User: The target is bacterial small ribosomal subunit protein uS15.

Target sequence: MALEKEEKSQIINNYQLHETDTGSPEVQVALLTERINQLIEHLRVHIHDHHSRRGLLKLVGRRRRLLNYLQSKDRERYRKVINSLGLRR

Starting nanobody, numbered sequentially along the chain: QVQLQESGGGLVAAGGSLRLSCAASGNLSSFASLGWYRQAPGKERELVASIRPTGVTRYADSVKGRFTISRDNAKNTVYLAMASLKPEDTAVYYCAARLKGDVYDTGPGTLGTSYWGQGTQVTVSS

Predicted starting complex, target first:
């Protein structure tokens, strides 16, 4: 499920490290997390949509890889982003 | 086990306002998402609004600009402020919550544990 332009911009502004940061691990994880949230909300009422469920699992895997990378580079940034997004280790 | 209790529904004239409340038995910080769904007679349940721990909100197109979701962590309560109500908004409104999931969970637990309230009726007269 793709994000709307305004949603994407709001997330980038909230998680960017600097005004020009649009590609950091934090921004990428935040964007993936909102896409994941929207798919979960869809699946909550469309419980037999196996295509969307498969897409959800792919996004979760991509987010996990980014978070593993961030954790290896900077544990403090990792902890801040997971707490901010409502994720648990 | 989380319990959700809705309140604030009722009968209101078109153009009127209502505020729905949803009290949670758990700490709101435990939730990855909180929201309101609605189901009109003969229709599928649909998302109305949701809010993330970050404060990011999402609204159905049909309610944008008229409804506002908010949360009060101290009271463990989520609100839906409904303005400019239309007969089409008539439905049972359900509070829903999803617990935070494990970052590394890629199986069935990825959807997280979900809880629903019993629902509150909102009726908008023409």
């Amino acid at each position: 499920m793709a994000l709307e332009k305004e949603e994407k911009s709001q997330i980038i502004n909230n998680y960017q490290l600097h005004e020009t940061d649009t590609g950091s691990p934090e921004v990428q994880v935040a964007l993936l997390t909102e896409r994941i949230n929207q798919l979960i909300e869809h699946l909550r009422v469309h419980i037999h949509d196996h295509h969307s469920r498969r897409g959800l699992l792919k996004l979760v895997g991509r987010r996990r890889r980014l978070l593993n990378y961030l954790q290896s580079k900077d544990r403090e940034r990792y902890r801040k982003v997971i707490n901010s997004l409502g994720l648990r280790r | 086990q989380v319990q959700l209790q809705e309140s604030g529904g009722g009968l209101v004239a078109a153009g009127g306002s209502l505020r729905l409340s949803c009290a949670a038995s758990g700490n709101l910080s435990s939730f990855a998402s909180l929201g309101w769904y609605r189901q009109a007679p003969g229709k599928e349940r649909e998302l109305v609004a949701s809010i993330r721990p970050t404060g990011v909100t999402r609204y159905a197109d049909s309610v944008k600009g008229r409804f506002t979701i908010s949360r009060d962590n101290a009271k463990n309560t989520v609100y839906l402020a409904m303005a400019s109500l239309k007969p089409e908004d008539t439905a049972v409104y359900y509070c829903a919550a999803r617990l935070k999931g494990d970052v590394y969970d890629t199986g069935p637990g990825t959807l997280g544990t979900s809880y629903w309230g019993q629902g509150t009726q909102v009726t908008v007269s023409s």

Every structure and change in binding discussed here is predicted, not measured.

In the first step, should the binder swaps S50→N and Y104→D, made together, be avoided?

Model: Yes, predicted binding drops. In the starting binder, S50 in CDR2 hydrogen-bonds to target E41, while Y104 in CDR3 lies against target R64 and R89 and hydrogen-bonds to N68. The variant cannot be placed reliably on the target, so its contacts are unknown and neither swap can be blamed alone. The starting design remains the parent, the best design so far.

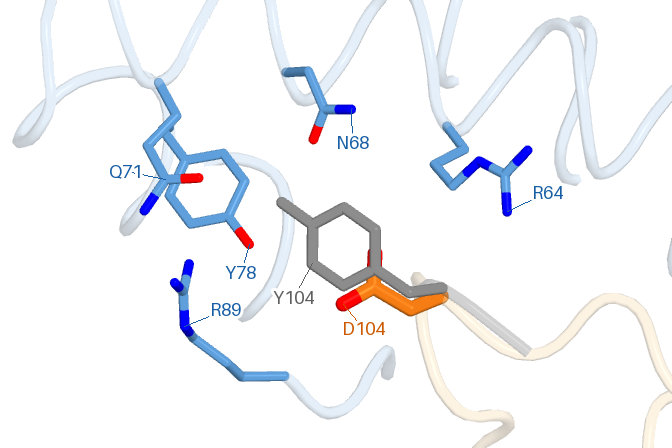
Binder swap Y104→D near target R64, N68 and R89, with the old side chain gray, the new one orange and target residues blue. These views use one predicted model apiece and draw its polar contacts as dashes; a bond that most other predictions lack is treated as absent in the text.

User: I need a binder at least as good as the parent. Does R58→H with L111→M clear that bar?

Model: Yes, it is predicted to surpass the parent, and takes its place. In CDR2, H58 gives up arginine's salt bridge to target E41 but keeps touching Q38 and hydrogen-bonds to E7 and Q38. In CDR3, M111 still covers the target's hydrophobic I40 and L43, though no longer L56. Binder V103 also gains contact with target I82. Either swap, or both, could account for the gain.

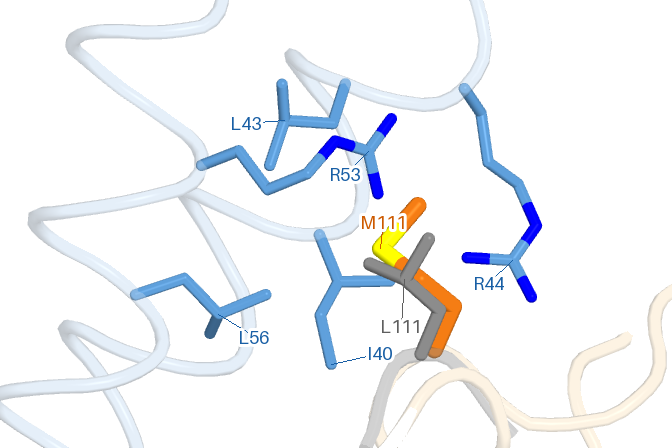
Binder swap L111→M beside target I40, L43 and L56.

User: Tag the Y104→V variant as better, worse or a tie.

Model: Worse, by prediction, so Y104 stays. In this parent the tyrosine rests against target R64 and hydrogen-bonds to N68 and Y78. Valine keeps only the R64 contact, and binder T110 and S114 lose their packing against target L56 and R44. A short side chain without a hydroxyl probably cannot span this polar site.

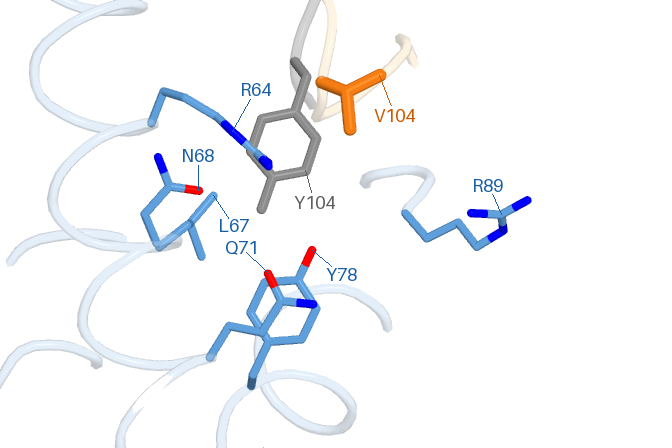
Binder swap Y104→V near target R64, N68 and Y78.

User: Relative to the parent, would G101→Q be expected to raise or lower binding?

Model: Raise it, most likely, and Q101 is carried forward. The parent's glycine in CDR3 only grazes target R88, whereas glutamine makes a backbone-to-backbone hydrogen bond with it. Binder T54, R98 and V103 lose packing against target L85, R44 and I82, respectively. Glycine makes the same bond in the starting design, so the benefit may come from a less flexible backbone holding the loop in place.

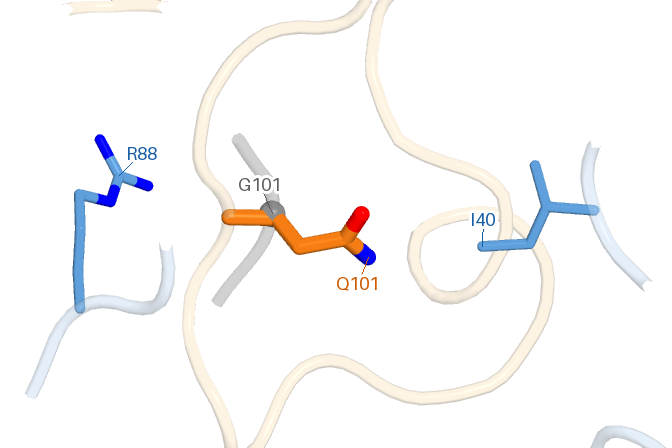
Binder swap G101→Q with target I40 and R88.

User: Should T54→K be avoided?

Model: No, it boosts predicted binding and gives the new parent. T54 in CDR2 touches target Y15. Lysine keeps that contact, extends to N14 and S84, and hydrogen-bonds to the N14 backbone. Its length plausibly lets it lie along the surface while its amine reaches a carbonyl. The backbones of binder T57 and Q101 also gain hydrogen bonds to target Q10 and G86, while binder T110 leaves target L56.

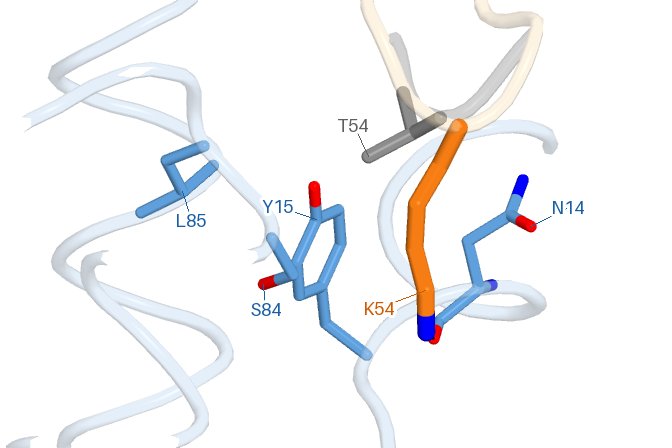
Binder swap T54→K among target N14, Y15, S84 and L85.

User: Is the D102→P variant at least as good as the parent?

Model: Yes, it about matches it in predicted binding, so the parent is kept. D102 in CDR3 has only glancing contact with target R88 and R89, and proline settles against R88. Binder V103 and T110 regain target I82 and L56, but binder Q101 loses its bond to target G86, and binder Y104 loses target R64 and N68. The gains and losses may cancel.

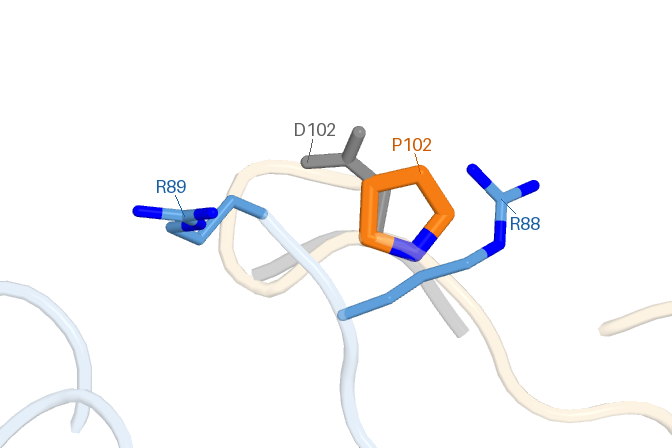
Binder swap D102→P beside target R88 and R89.

User: How would you tag D102→N: better, worse or tie?

Model: A predicted tie, and D102 stays. Asparagine adds a hydrogen bond to the backbone of target R89, while bonds from binder Y37 to target R44 and from binder Y104 to target N68 disappear. Despite the nearby target arginines, the aspartate's negative charge seems dispensable.

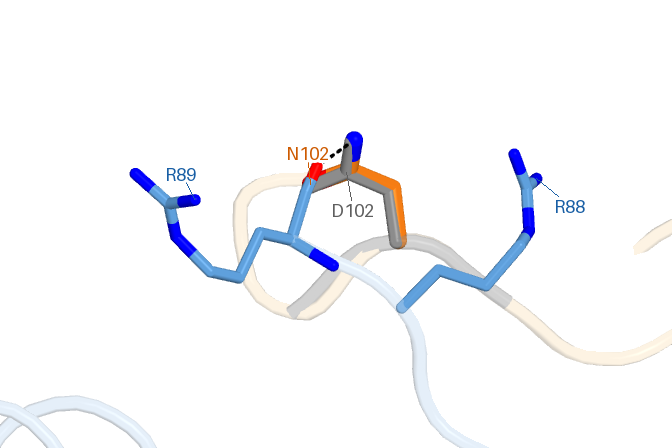
Binder swap D102→N beside target R88 and R89.

User: Would A96→D together with S114→L be expected to raise or lower binding?

Model: Lower it, most likely by a lot, so neither is kept. In the parent's CDR3, A96 sits at the edge of target R44 and S114 hydrogen-bonds to that arginine. No dependable bound structure emerges for the variant. Leucine cannot make serine's side-chain bond, and aspartate may be hard to fit where alanine sits, but their effects cannot be separated.

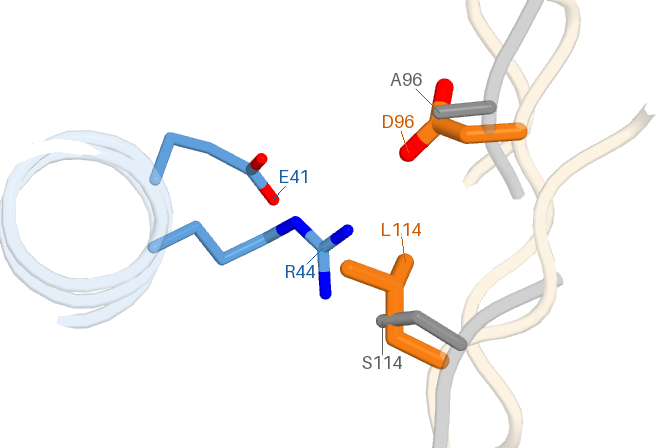
Binder swaps S114→L and A96→D near target E41 and R44.

User: Should the combination of H58→R and Q101→G be avoided?

Model: Yes, computed binding drops sharply, and the parent stands. Both swaps restore starting residues. R58 recovers its salt bridge to target E41 but lacks histidine's hydrogen bonds to E7 and Q38. G101 keeps the backbone bond to target R88 and loses the one to G86. Renewed contacts with target I82 and L56 do not compensate. Each swap's share is unknown, but an added salt bridge evidently does not guarantee a better design.

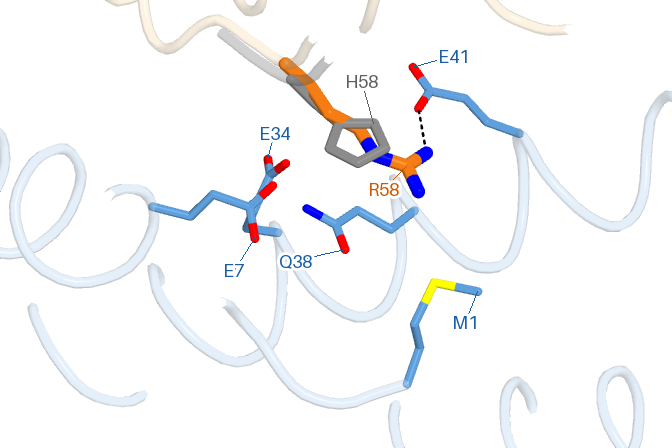
Binder swap H58→R near target E7, Q38 and E41.

User: I need to match the parent or beat it. Does R52→I manage that?

Model: No, it is predicted to fall far short. R52 in CDR2 forms salt bridges with target E34 and E41 and lies against N37. With isoleucine, the binder has no convincing placement. A short, uncharged side chain presumably leaves this acidic patch without its partner, and R52 stays.

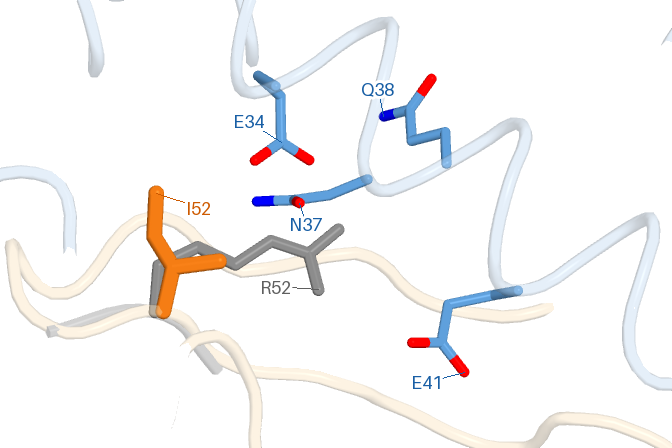
Binder swap R52→I facing target E34, N37 and E41.

User: Better, worse or tie for R52→Y with S114→E?

Model: Far worse in the prediction, leaving the parent unchanged. The swaps replace the arginine that bridges target E34 and E41 and the serine that bonds to target R44. Glutamate could in principle pair with R44, but the complex is too uncertain to read contacts from. Losing R52 may be enough to explain the result, though S114→E is not tested alone.

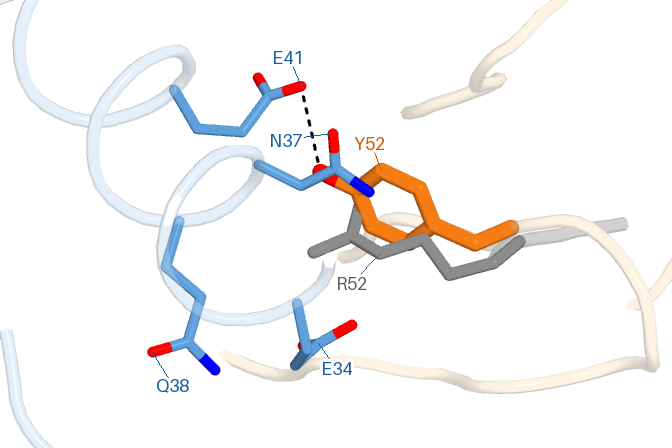
Binder swap R52→Y facing target E34, N37 and E41.

User: Which way would R52→N with D105→F be expected to move binding?

Model: Down, most likely steeply, so the parent carries on. Asparagine cannot form R52's salt bridges to target E34 and E41, while the parent's D105 in CDR3 only skims target V60 and R64. This variant also lacks a trustworthy bound arrangement. The missing arginine is again a likely cause, and the phenylalanine's own effect is unknown.

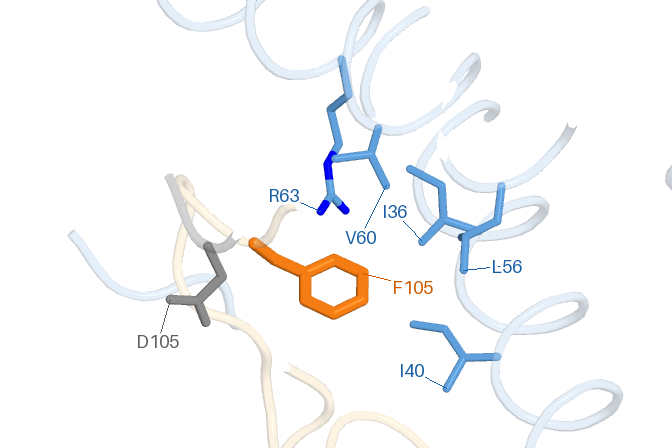
Binder swap D105→F near target I40, L56, V60 and R63.

User: Is V103→W a swap to avoid?

Model: Not necessarily; it is predicted to be about neutral, and V103 stays. This CDR3 valine touches target L67 and L87 and pairs its backbone with R88. Tryptophan keeps all that, adds R64, N68, Y78 and R89, and hydrogen-bonds to Y78. Other gains include a salt bridge from binder D102 to target R89, although binder Y104 loses its bond to target N68. The contacts do not explain why the broader footprint brings no advantage.

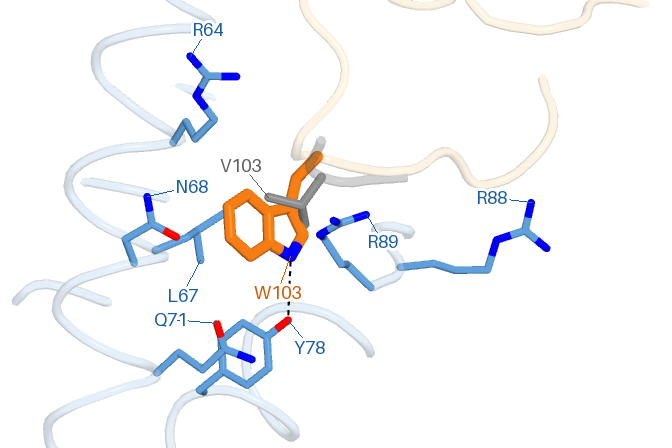
Binder swap V103→W among target R64, L67, N68, Y78 and R88.

User: With the parent as the bar, does G107→S clear it?

Model: No, its predicted binding falls far short, so G107 stays. This CDR3 glycine just brushes target L57, and serine has no consistent target contact. The interface shifts elsewhere: binder A32, S50 and T57 lose contacts with target G86, E41 and Q10, while binder Y37 gains target E41 and binder Q101 gains target R63 and L87. Glycine may permit a loop shape that serine disfavors.

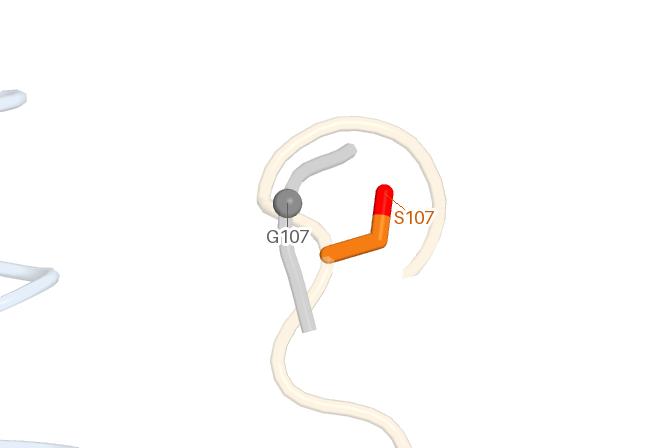
Binder swap G107→S, with no target residue close enough to be drawn.

User: Tag S50→N on its own: better, worse or tie.

Model: Worse, by a large predicted margin, and S50 is retained. Like serine, asparagine hydrogen-bonds to target E41, and it also presses against it. Binder S33 and M111 gain bonds to target E41 and R44, while binder Y37 and Q101 lose theirs to target R44 and G86. These exchanges do not clearly explain the size of the drop, but the extra bulk may disturb a tight fit.

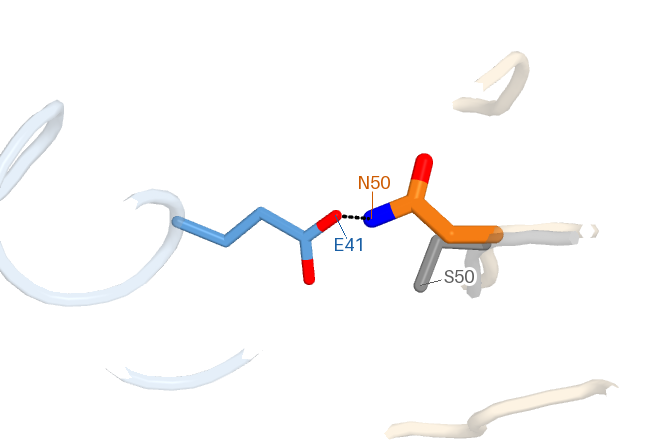
Binder swap S50→N beside target E41.

User: Would R52→H be expected to raise or lower binding relative to the parent?

Model: Lower it, most likely by a wide margin, so R52 remains. Histidine still touches target N37 and reaches E34 and E41, but through hydrogen bonds in place of salt bridges. Contacts also shift elsewhere, with binder A32 and Q101 losing their links to target G86. Histidine is shorter and mostly uncharged, so this result, like the other swaps here, suggests that arginine's charge and reach matter.

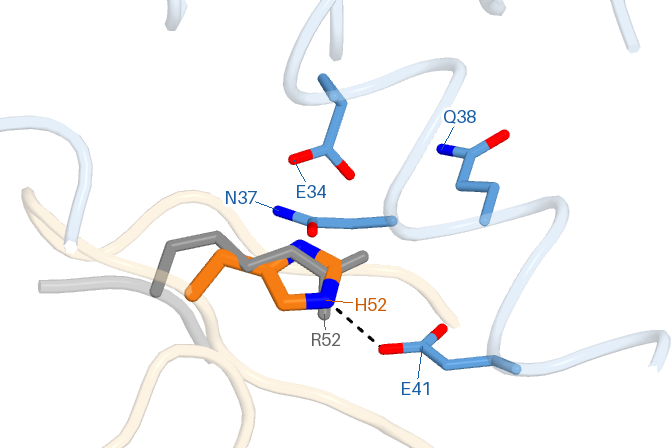
Binder swap R52→H facing target E34, N37 and E41.

User: Which design is best overall?

Model: The one carrying T54→K, R58→H, G101→Q and L111→M. It is predicted to bind far better than the start, and its interface is modelled with confidence.

Final sequence: QVQLQESGGGLVAAGGSLRLSCAASGNLSSFASLGWYRQAPGKERELVASIRPKGVTHYADSVKGRFTISRDNAKNTVYLAMASLKPEDTAVYYCAARLKQDVYDTGPGTMGTSYWGQGTQVTVSS

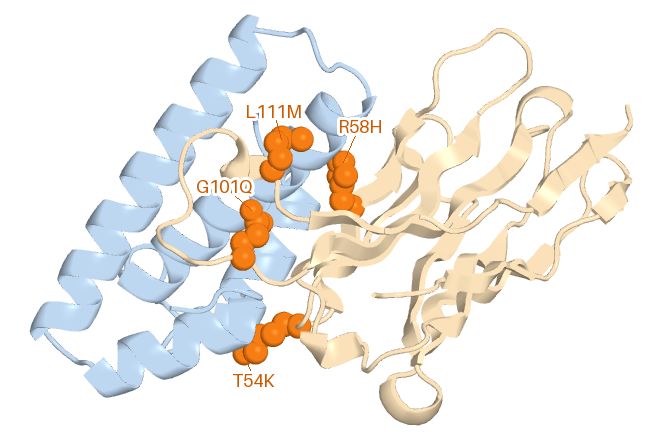
The whole final complex, with the target pale blue, the binder pale orange and side chains that differ from the start as orange spheres.

User: What does this target want from a binder?

Model: In CDR2, the predictions favor arginine at 52 against target E34 and E41, a small serine at 50, and a long lysine at 54 reaching target N14 and Y15. In CDR3, they favor Q101 pairing its backbone with target G86 and R88, tyrosine at 104 by target R64 and N68, and glycine at 107. Hydrogen-bonding H58 by target E7 and Q38 and hydrophobic M111 on target I40 and L43 are supported as a pair.

Binder position 102 tolerates proline or asparagine, and 103 tolerates tryptophan, without predicted gain. The predictions argue against replacing binder R52, enlarging S50 or G107, shortening Y104, or combining A96→D with S114→L.